The target is a PD-(D/E)XK nuclease domain-containing protein from Shewanella.

Target sequence: MNQESLFEDLPEVDSGKYEASMLSNQKFCDQVEQSLVALGFREVQGVPSQNEFLKSAPYTDMYGGIRKAAFLVQHQTLGAVRIEAHKQEQSGSVDQKFPFFLESLRLAPEHNLVILLGGKGYKQKAFDWIKTAARNTQDKQIKVFSDLDEFISFFVSK

Starting minibinder sequence: SYGGLSEAQVQQILALFEAAKNGEPGAEELLMRLVAEAYDDPELMAAVLALFREFVRQRRARNQ

Co-folded model of the target and the binder:
Amino acid sequence: MNQESLFEDLPEVDSGKYEASMLSNQKFCDQVEQSLVALGFREVQGVPSQNEFLKSAPYTDMYGGIRKAAFLVQHQTLGAVRIEAHKQEQSGSVDQKFPFFLESLRLAPEHNLVILLGGKGYKQKAFDWIKTAARNTQDKQIKVFSDLDEFISFFVSK
Amino acid sequence: SYGGLSEAQVQQILALFEAAKNGEPGAEELLMRLVAEAYDDPELMAAVLALFREFVRQRRARNQ
Repeated sequence: MNQESLFEDLPEVDSGKYEASMLSNQKFCDQVEQSLVALGFREVQGVPSQNEFLKSAPYTDMYGGIRKAAFLVQHQTLGAVRIEAHKQEQSGSVDQKFPFFLESLRLAPEHNLVILLGGKGYKQKAFDWIKTAARNTQDKQIKVFSDLDEFISFFVSK
Repeated sequence: SYGGLSEAQVQQILALFEAAKNGEPGAEELLMRLVAEAYDDPELMAAVLALFREFVRQRRARNQ
């Protein structure tokens, strides 16, 4: 069984909902990947060089285990950018994990970090909280986007 | 130092983190309810995050 996340759902308790949630998030990650390819980035299977990206990029999480971000991208101006991508189309529990995702992401080695939030199911207070908390983080540059086009514009503008 | 939480409440939250980590039934759901309440209470949120960092530190000391 998967032991990498302290907040992972037990598969046998909610396997149908778990499978649907994974498929929805995978489709969101595919959209992000397609955007990166459209911007001229190429997928690699190891440490990315300039204009390359790695999917499911590992890092040590807050519990000392391995967490995988959706992407690690080597950007010409920003350098290494680690991207978490999460989708919640309807009310669910992902937005209650935001504080812990932020704490874990701050432990990643990259200085430039992006959180992409897809769907419209997130509670407004959770979204406002994570935007403010990311802005107030002083040791790293953490950007939160709920609009993929805004993320693309940010990446292009640099 | 934990936002008006009693010592008993502090220990309950640390135990909840441990239970959620270990996959105990209902633990993650209860933790998510605590976080949902904390979004409306900045002092509580700060306490929850401080306790989370303490939980992480204690586990790292035990395991590494």

All structures and binding outcomes here are computed predictions, not measurements.

## Candidate 1: F52L

Binder F52, in helix 3, packs against target F7, M62, Y63 and F100. After F52L, the binder is predicted to hold the target more tightly than the starting design does. In a shifted pose, L52 meets target M62, F100 and E103, while binder M32 gains target F100. The smaller side chain may let the helices settle more favorably. This candidate becomes the baseline.

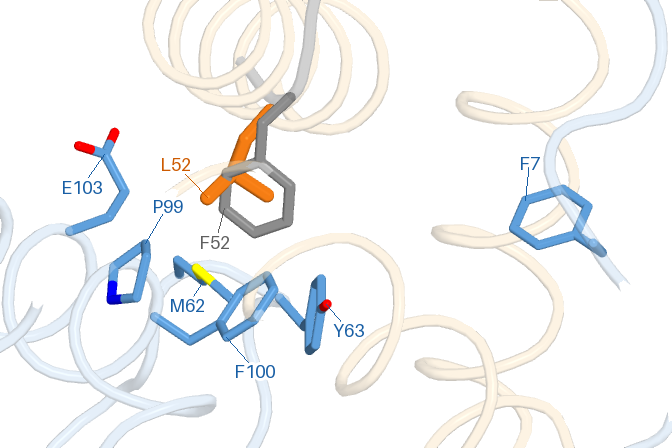
F52L with target F7, M62, Y63, P99, F100 and E103 (old side chain gray, new orange, target residues blue). Each close-up shows one of several predicted models, with close polar atoms joined by dashes; the text follows the consensus of the predictions, so the two can differ.

## Candidate 2: Q9Y/R33H/A36T/Y39I

In helix 2, binder Y39 hydrogen-bonds to the target's D95 backbone and contacts its K125, A126 and W129. Binder A36 touches target Q96, while binder Q9 and R33 lack steady contacts. Versus the baseline, this candidate is predicted to bind far worse. No reliable pose emerges. Losing the tyrosine's hydrogen bond may contribute, but no mutation is isolated.

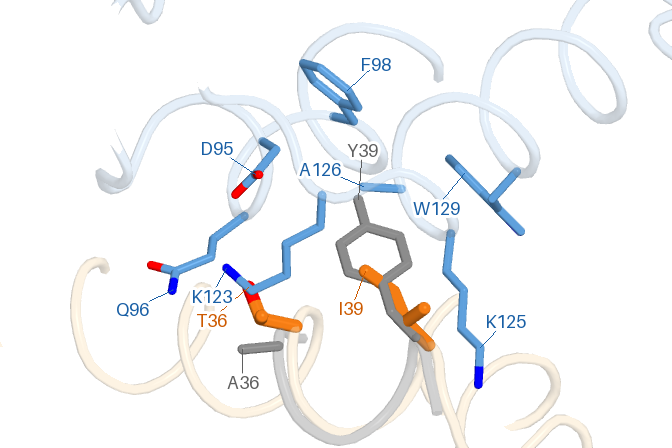
Y39I and A36T on the baseline pose, near target D95, Q96, K125 and W129.

## Candidate 3: D40W

Binder D40, in helix 2, forms a salt bridge with target K125. In the presence of D40W, predicted binding is greatly diminished. The binder cannot be placed with confidence, plausibly because tryptophan removes the charge pairing and adds considerable bulk.

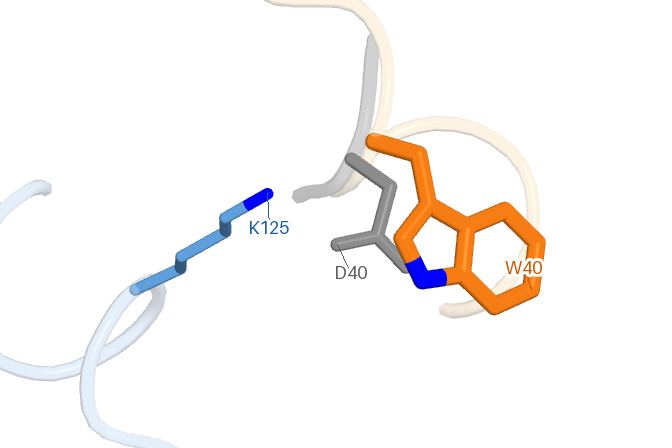
D40W on the baseline pose, beside target K125.

## Candidate 4: L30I

Binder L30, in helix 2, has no steady target contact. After L30I, the modelled binder holds on about as tightly as the baseline. The pose shifts, but isoleucine also stays off the interface, which probably explains the tolerance. L30 is retained.

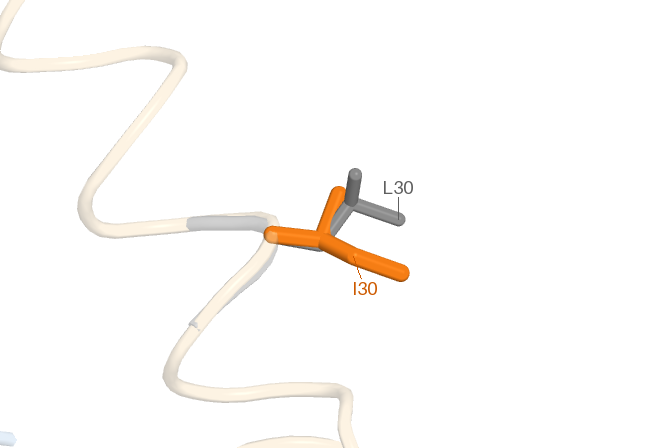
L30I, with no target residue close enough to draw.

## Candidate 5: L30M/M32Y/V35F/V56W

Binder M32 and V35 share target Q96 and F100, and V35 also reaches target P99. Binder V56 touches target M62, and L30 lies off the interface. Versus the baseline, the combination is expected to bind worse. Y32 adds target K97, F35 meets target M62 and P99, and W56 moves to target Y63 and G64. Binder L31 and L52 lose target F100, suggesting that the added rings together disrupt close packing.

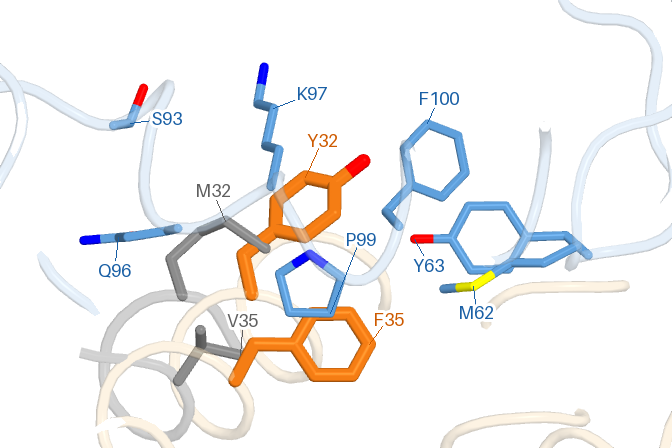
M32Y and V35F among target M62, Q96, K97, P99 and F100.

## Candidate 6: L30F/L31E/R33W/R53K

Binder L31 rests on target F100, and binder R53 forms a salt bridge with target E103, near target R106. Binder L30 and R33 have no steady partners. With these mutations, computed binding drops sharply. No dependable pose results. A carboxylate beside the target's F100 ring is a plausible cost, though the other changes may contribute.

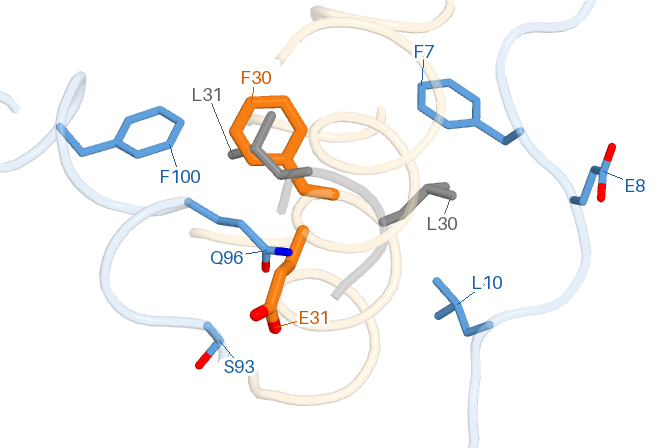
L31E and L30F on the baseline pose, near target F7, Q96 and F100.

## Candidate 7: S6A/Y39R/D40A/R60M

Binder Y39 engages target D95, K125, A126 and W129, D40 pairs with target K125, and R60 touches target L107. Binder S6 lies in a loop off the interface. After these mutations, the predicted hold is far looser than the baseline's. The pose is unresolved. Removing an acid and adding arginine could repel target K125, although neither change is tested alone.

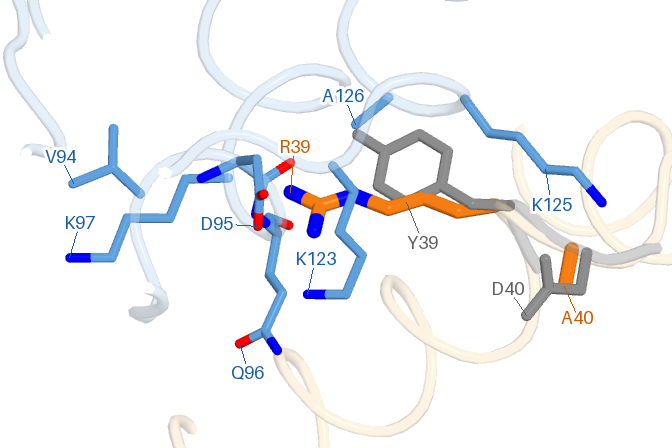
Y39R and D40A on the baseline pose, near target D95, K123 and K125.

## Candidate 8: K21F

Binder K21, in helix 1, lies against target Y63. Versus the baseline, K21F is predicted to bind worse. In a shifted pose, F21 keeps target Y63 and adds packing and a backbone hydrogen bond to target Q3. These contacts do not explain the decline.

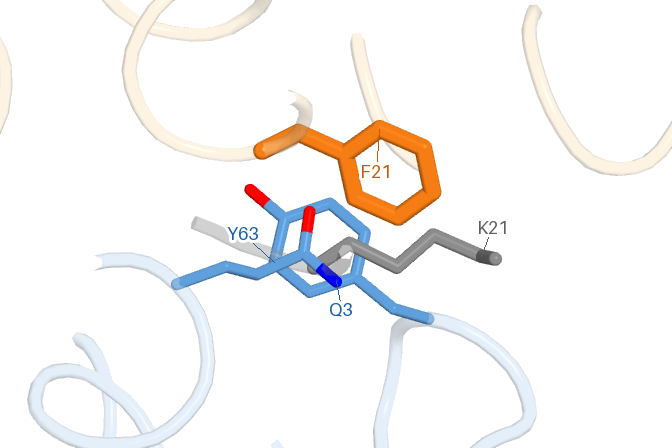
K21F with target Q3 and Y63.

## Candidate 9: V35T

Binder V35, in helix 2, sits against target Q96, P99 and F100. In the presence of V35T, modelled binding appears diminished. T35 keeps target P99 and hydrogen-bonds to the target's Q96 backbone, but both it and binder M32 lose target F100. Because threonine resembles valine in shape, the likely cost is polarity in a hydrophobic patch.

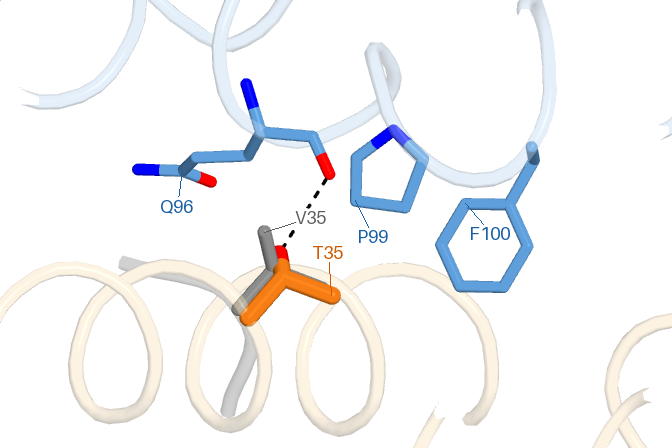
V35T with target Q96, P99 and F100.

## Candidate 10: E29R

Binder E29, in helix 2, makes no lasting target contact. After E29R, the binder is expected to hold on about as tightly as the baseline. The pose shifts and R29 only grazes target V13, so charge here seems to matter little. E29 stays.

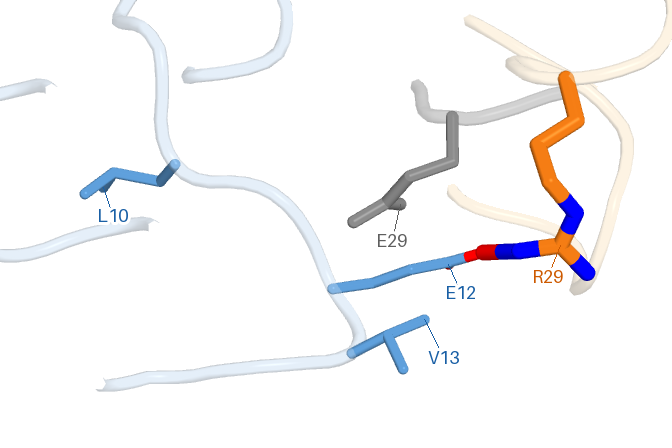
E29R with target L10, E12 and V13.

## Candidate 11: G26P/E28P/R33L/L34M

Binder E28, in helix 2, brushes target K97. Binder G26, in the preceding loop, has no steady contact, nor do R33 and L34. Versus the baseline, this candidate is computed to bind worse. It adopts a different pose, with none of the new residues steadily engaged. The prolines might distort the entry to helix 2, but the cause remains open.

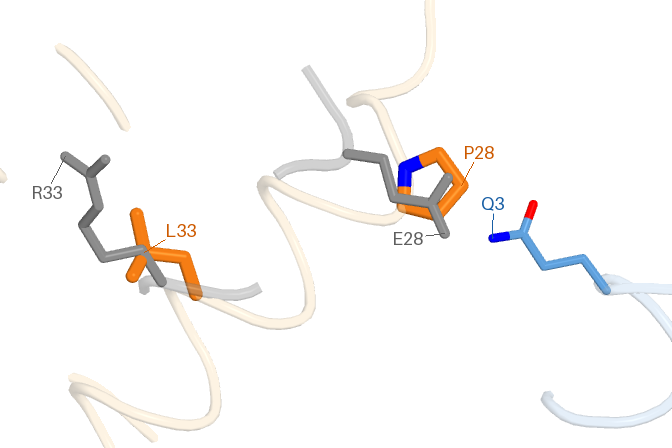
E28P and R33L with target Q3, the old binder overlaid on the new pose.

## Candidate 12: Q12V

Binder Q12, in helix 1, sits outside the interface. In the presence of Q12V, predicted binding appears unaffected. Valine finds no steady partner either, which likely accounts for the result, and is not carried forward.

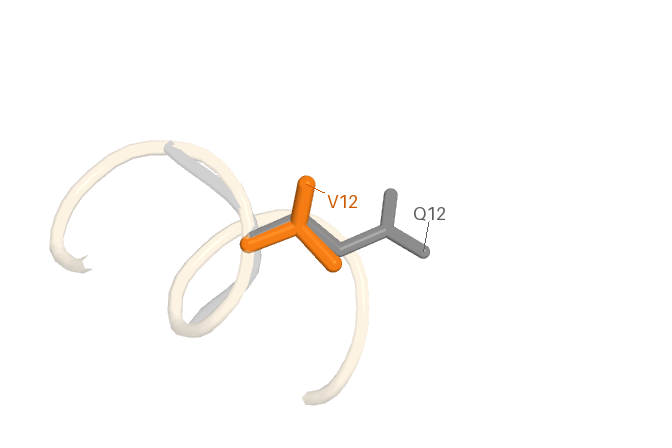
Q12V, with no target residue close enough to draw.

## Candidate 13: Q12R

Q12R places a positive charge at the same noncontacting binder position. After this mutation, the modelled hold is about as tight as the baseline's. The pose shifts, yet R12 remains unengaged, again suggesting a permissive site. The baseline keeps Q12.

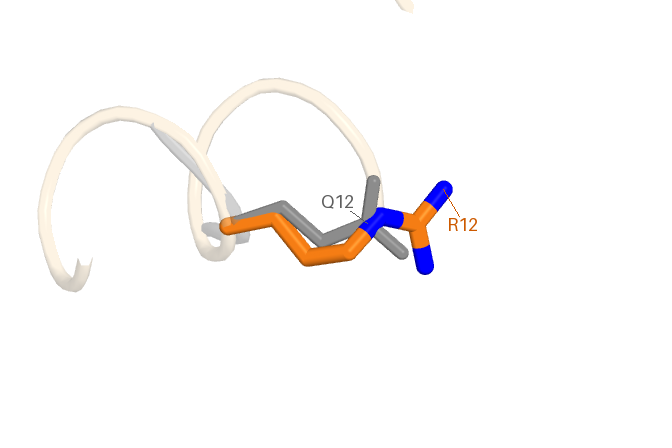
Q12R, with no target residue within drawing range.

## Candidate 14: R59Y

Binder R59, in helix 3, has no stable target contact. Versus the baseline, R59Y is predicted to bind far better. The pose shifts, and both Y59 and binder V56 now press against target Y63, although binder L52 loses target M62. Fuller coverage of the target's aromatic ring probably drives the gain. R59Y joins F52L in the baseline.

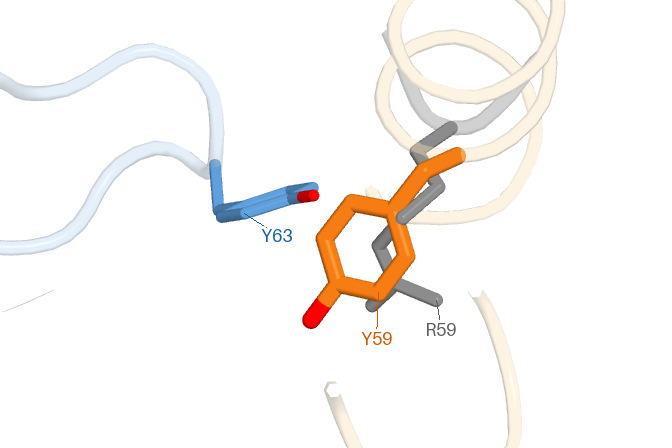
R59Y with target Y63.

## Candidate 15: V56L

Binder V56, in helix 3, contacts target M62 and Y63. In the presence of V56L, computed binding appears greatly diminished. L56 keeps both partners, while binder Y39 loses packing against target D95. The contacts hardly explain so large a drop, though the longer leucine may fit this space poorly.

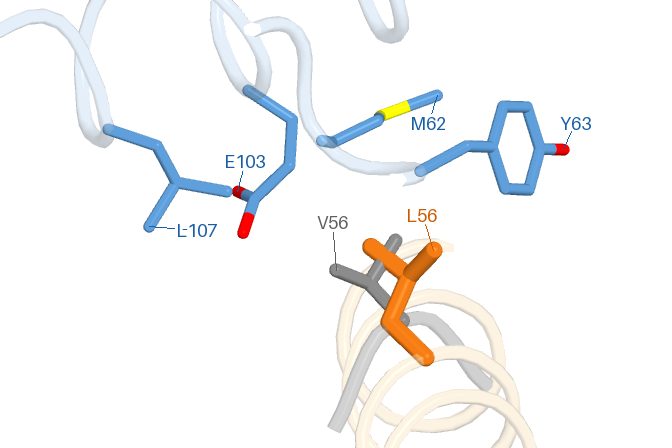
V56L with target M62, Y63, E103 and L107.

## Candidate 16: F55H

Binder F55, in helix 3, leans on target Y63. After F55H, the binder is predicted to hold on about as tightly as the baseline. H55 preserves that packing and adds a hydrogen bond to the same residue, perhaps offsetting its lower hydrophobicity. The baseline is unchanged.

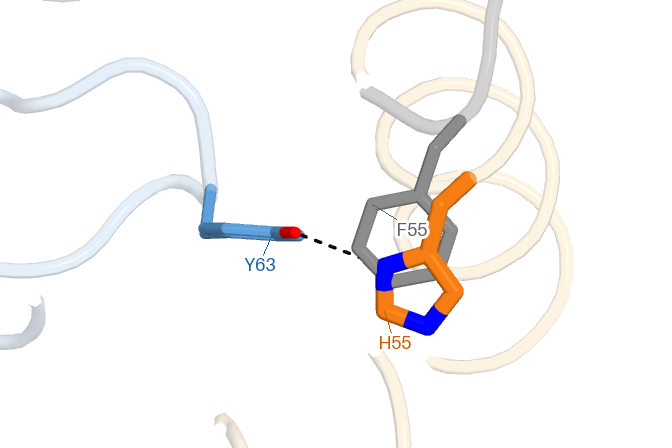
F55H with target Y63.

## Candidate 17: M32E/V35L/M45Q/L52F

Binder M32 touches target Q96 and F100, and V35 touches target Q96 and P99. Binder M45 meets target W129, and L52 meets target F100 and E103. Versus the baseline, this candidate is expected to bind far worse. No trustworthy pose is found. It reverses the favorable F52L, enlarges V35 and makes two hydrophobic contact residues polar, any of which could contribute.

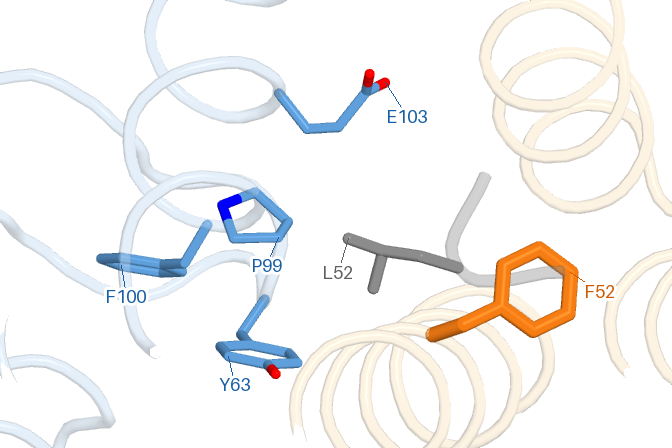
L52F with target Y63, P99, F100 and E103.

## Candidate 18: K21A/L31V/M32K/E37R

Binder K21 contacts target Y63, L31 contacts target F100, and M32 contacts target Q96 and F100. Binder E37 has no steady partner. With these mutations, predicted binding appears diminished. A21 and V31 keep their partners in a shifted pose, and R37 reaches target L6 and L10. K32 hydrogen-bonds to target S93 but lies near target K97, and both it and binder F17 lose target F100. Charge repulsion and lost packing may outweigh the additions.

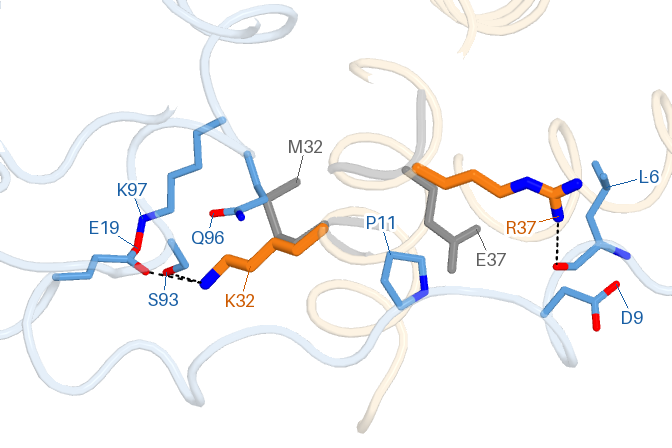
M32K and E37R with target L6, S93, Q96 and K97, the old binder overlaid on the new pose.

## Candidate 19: A20N/Y39Q/L49V/F55H

Binder Y39 hydrogen-bonds to the target's D95 backbone and packs against its D95, K125, A126 and W129. Binder L49 skims target W129, F55 contacts target Y63, and binder A20 is unengaged. After these mutations, the predicted hold is tighter than the baseline's. Q39 keeps the backbone bond and adds hydrogen bonds to target D95 and K123. V49 settles against target W129, H55 hydrogen-bonds to target Y63, and N20 stays off the interface. F55H alone is about neutral, so the gain probably involves the others, though none can be singled out. All four are carried forward.

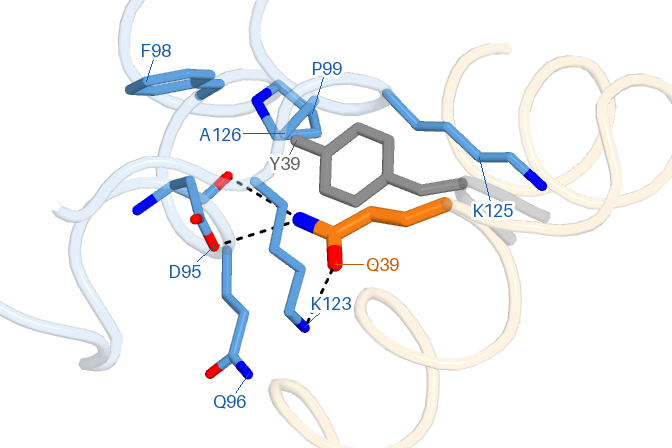
Y39Q with target D95, K123, K125 and A126.

## Final design

The best design is candidate 19, which carries A20N/Y39Q/L49V/F52L/F55H/R59Y and is predicted to bind far better than the start, with a confidently modelled interface.

Final sequence: SYGGLSEAQVQQILALFEANKNGEPGAEELLMRLVAEAQDDPELMAAVVALLREHVRQYRARNQ

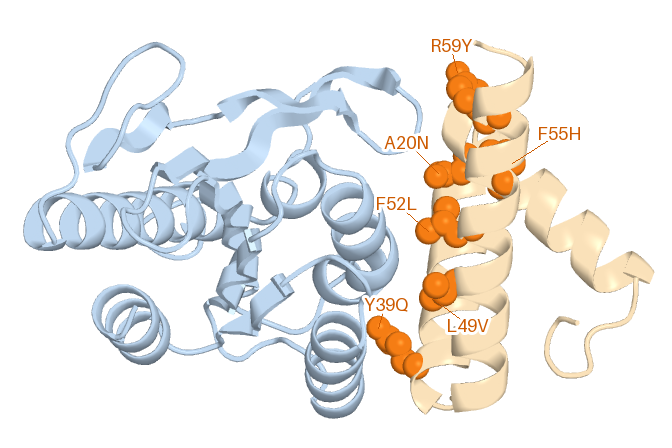
The final complex, with the target pale blue, the binder pale orange and side chains that differ from the start as orange spheres.

The predictions favor compact hydrophobic packing around target M62, P99 and F100, supplied by binder F17, L31, M32, V35, L52 and V56. Single mutations support leucine over phenylalanine at 52, valine over threonine at 35 and valine over leucine at 56. Target Y63 favors tyrosine at binder position 59 and accepts phenylalanine or histidine at 55, while binder M45 and V49 cover target W129.

Around this core, the favored design pairs binder D40 with target K125, R53 with target E103, and Q39 with target D95 and K123. Binder positions 12, 29 and 30 tolerate the single mutations tried. The predictions disfavor tryptophan at 40 and phenylalanine at 21. Less certainly, since the evidence comes from combined mutations, they also disfavor charge at 31 or 32, bulk at 35, and isoleucine or arginine at 39.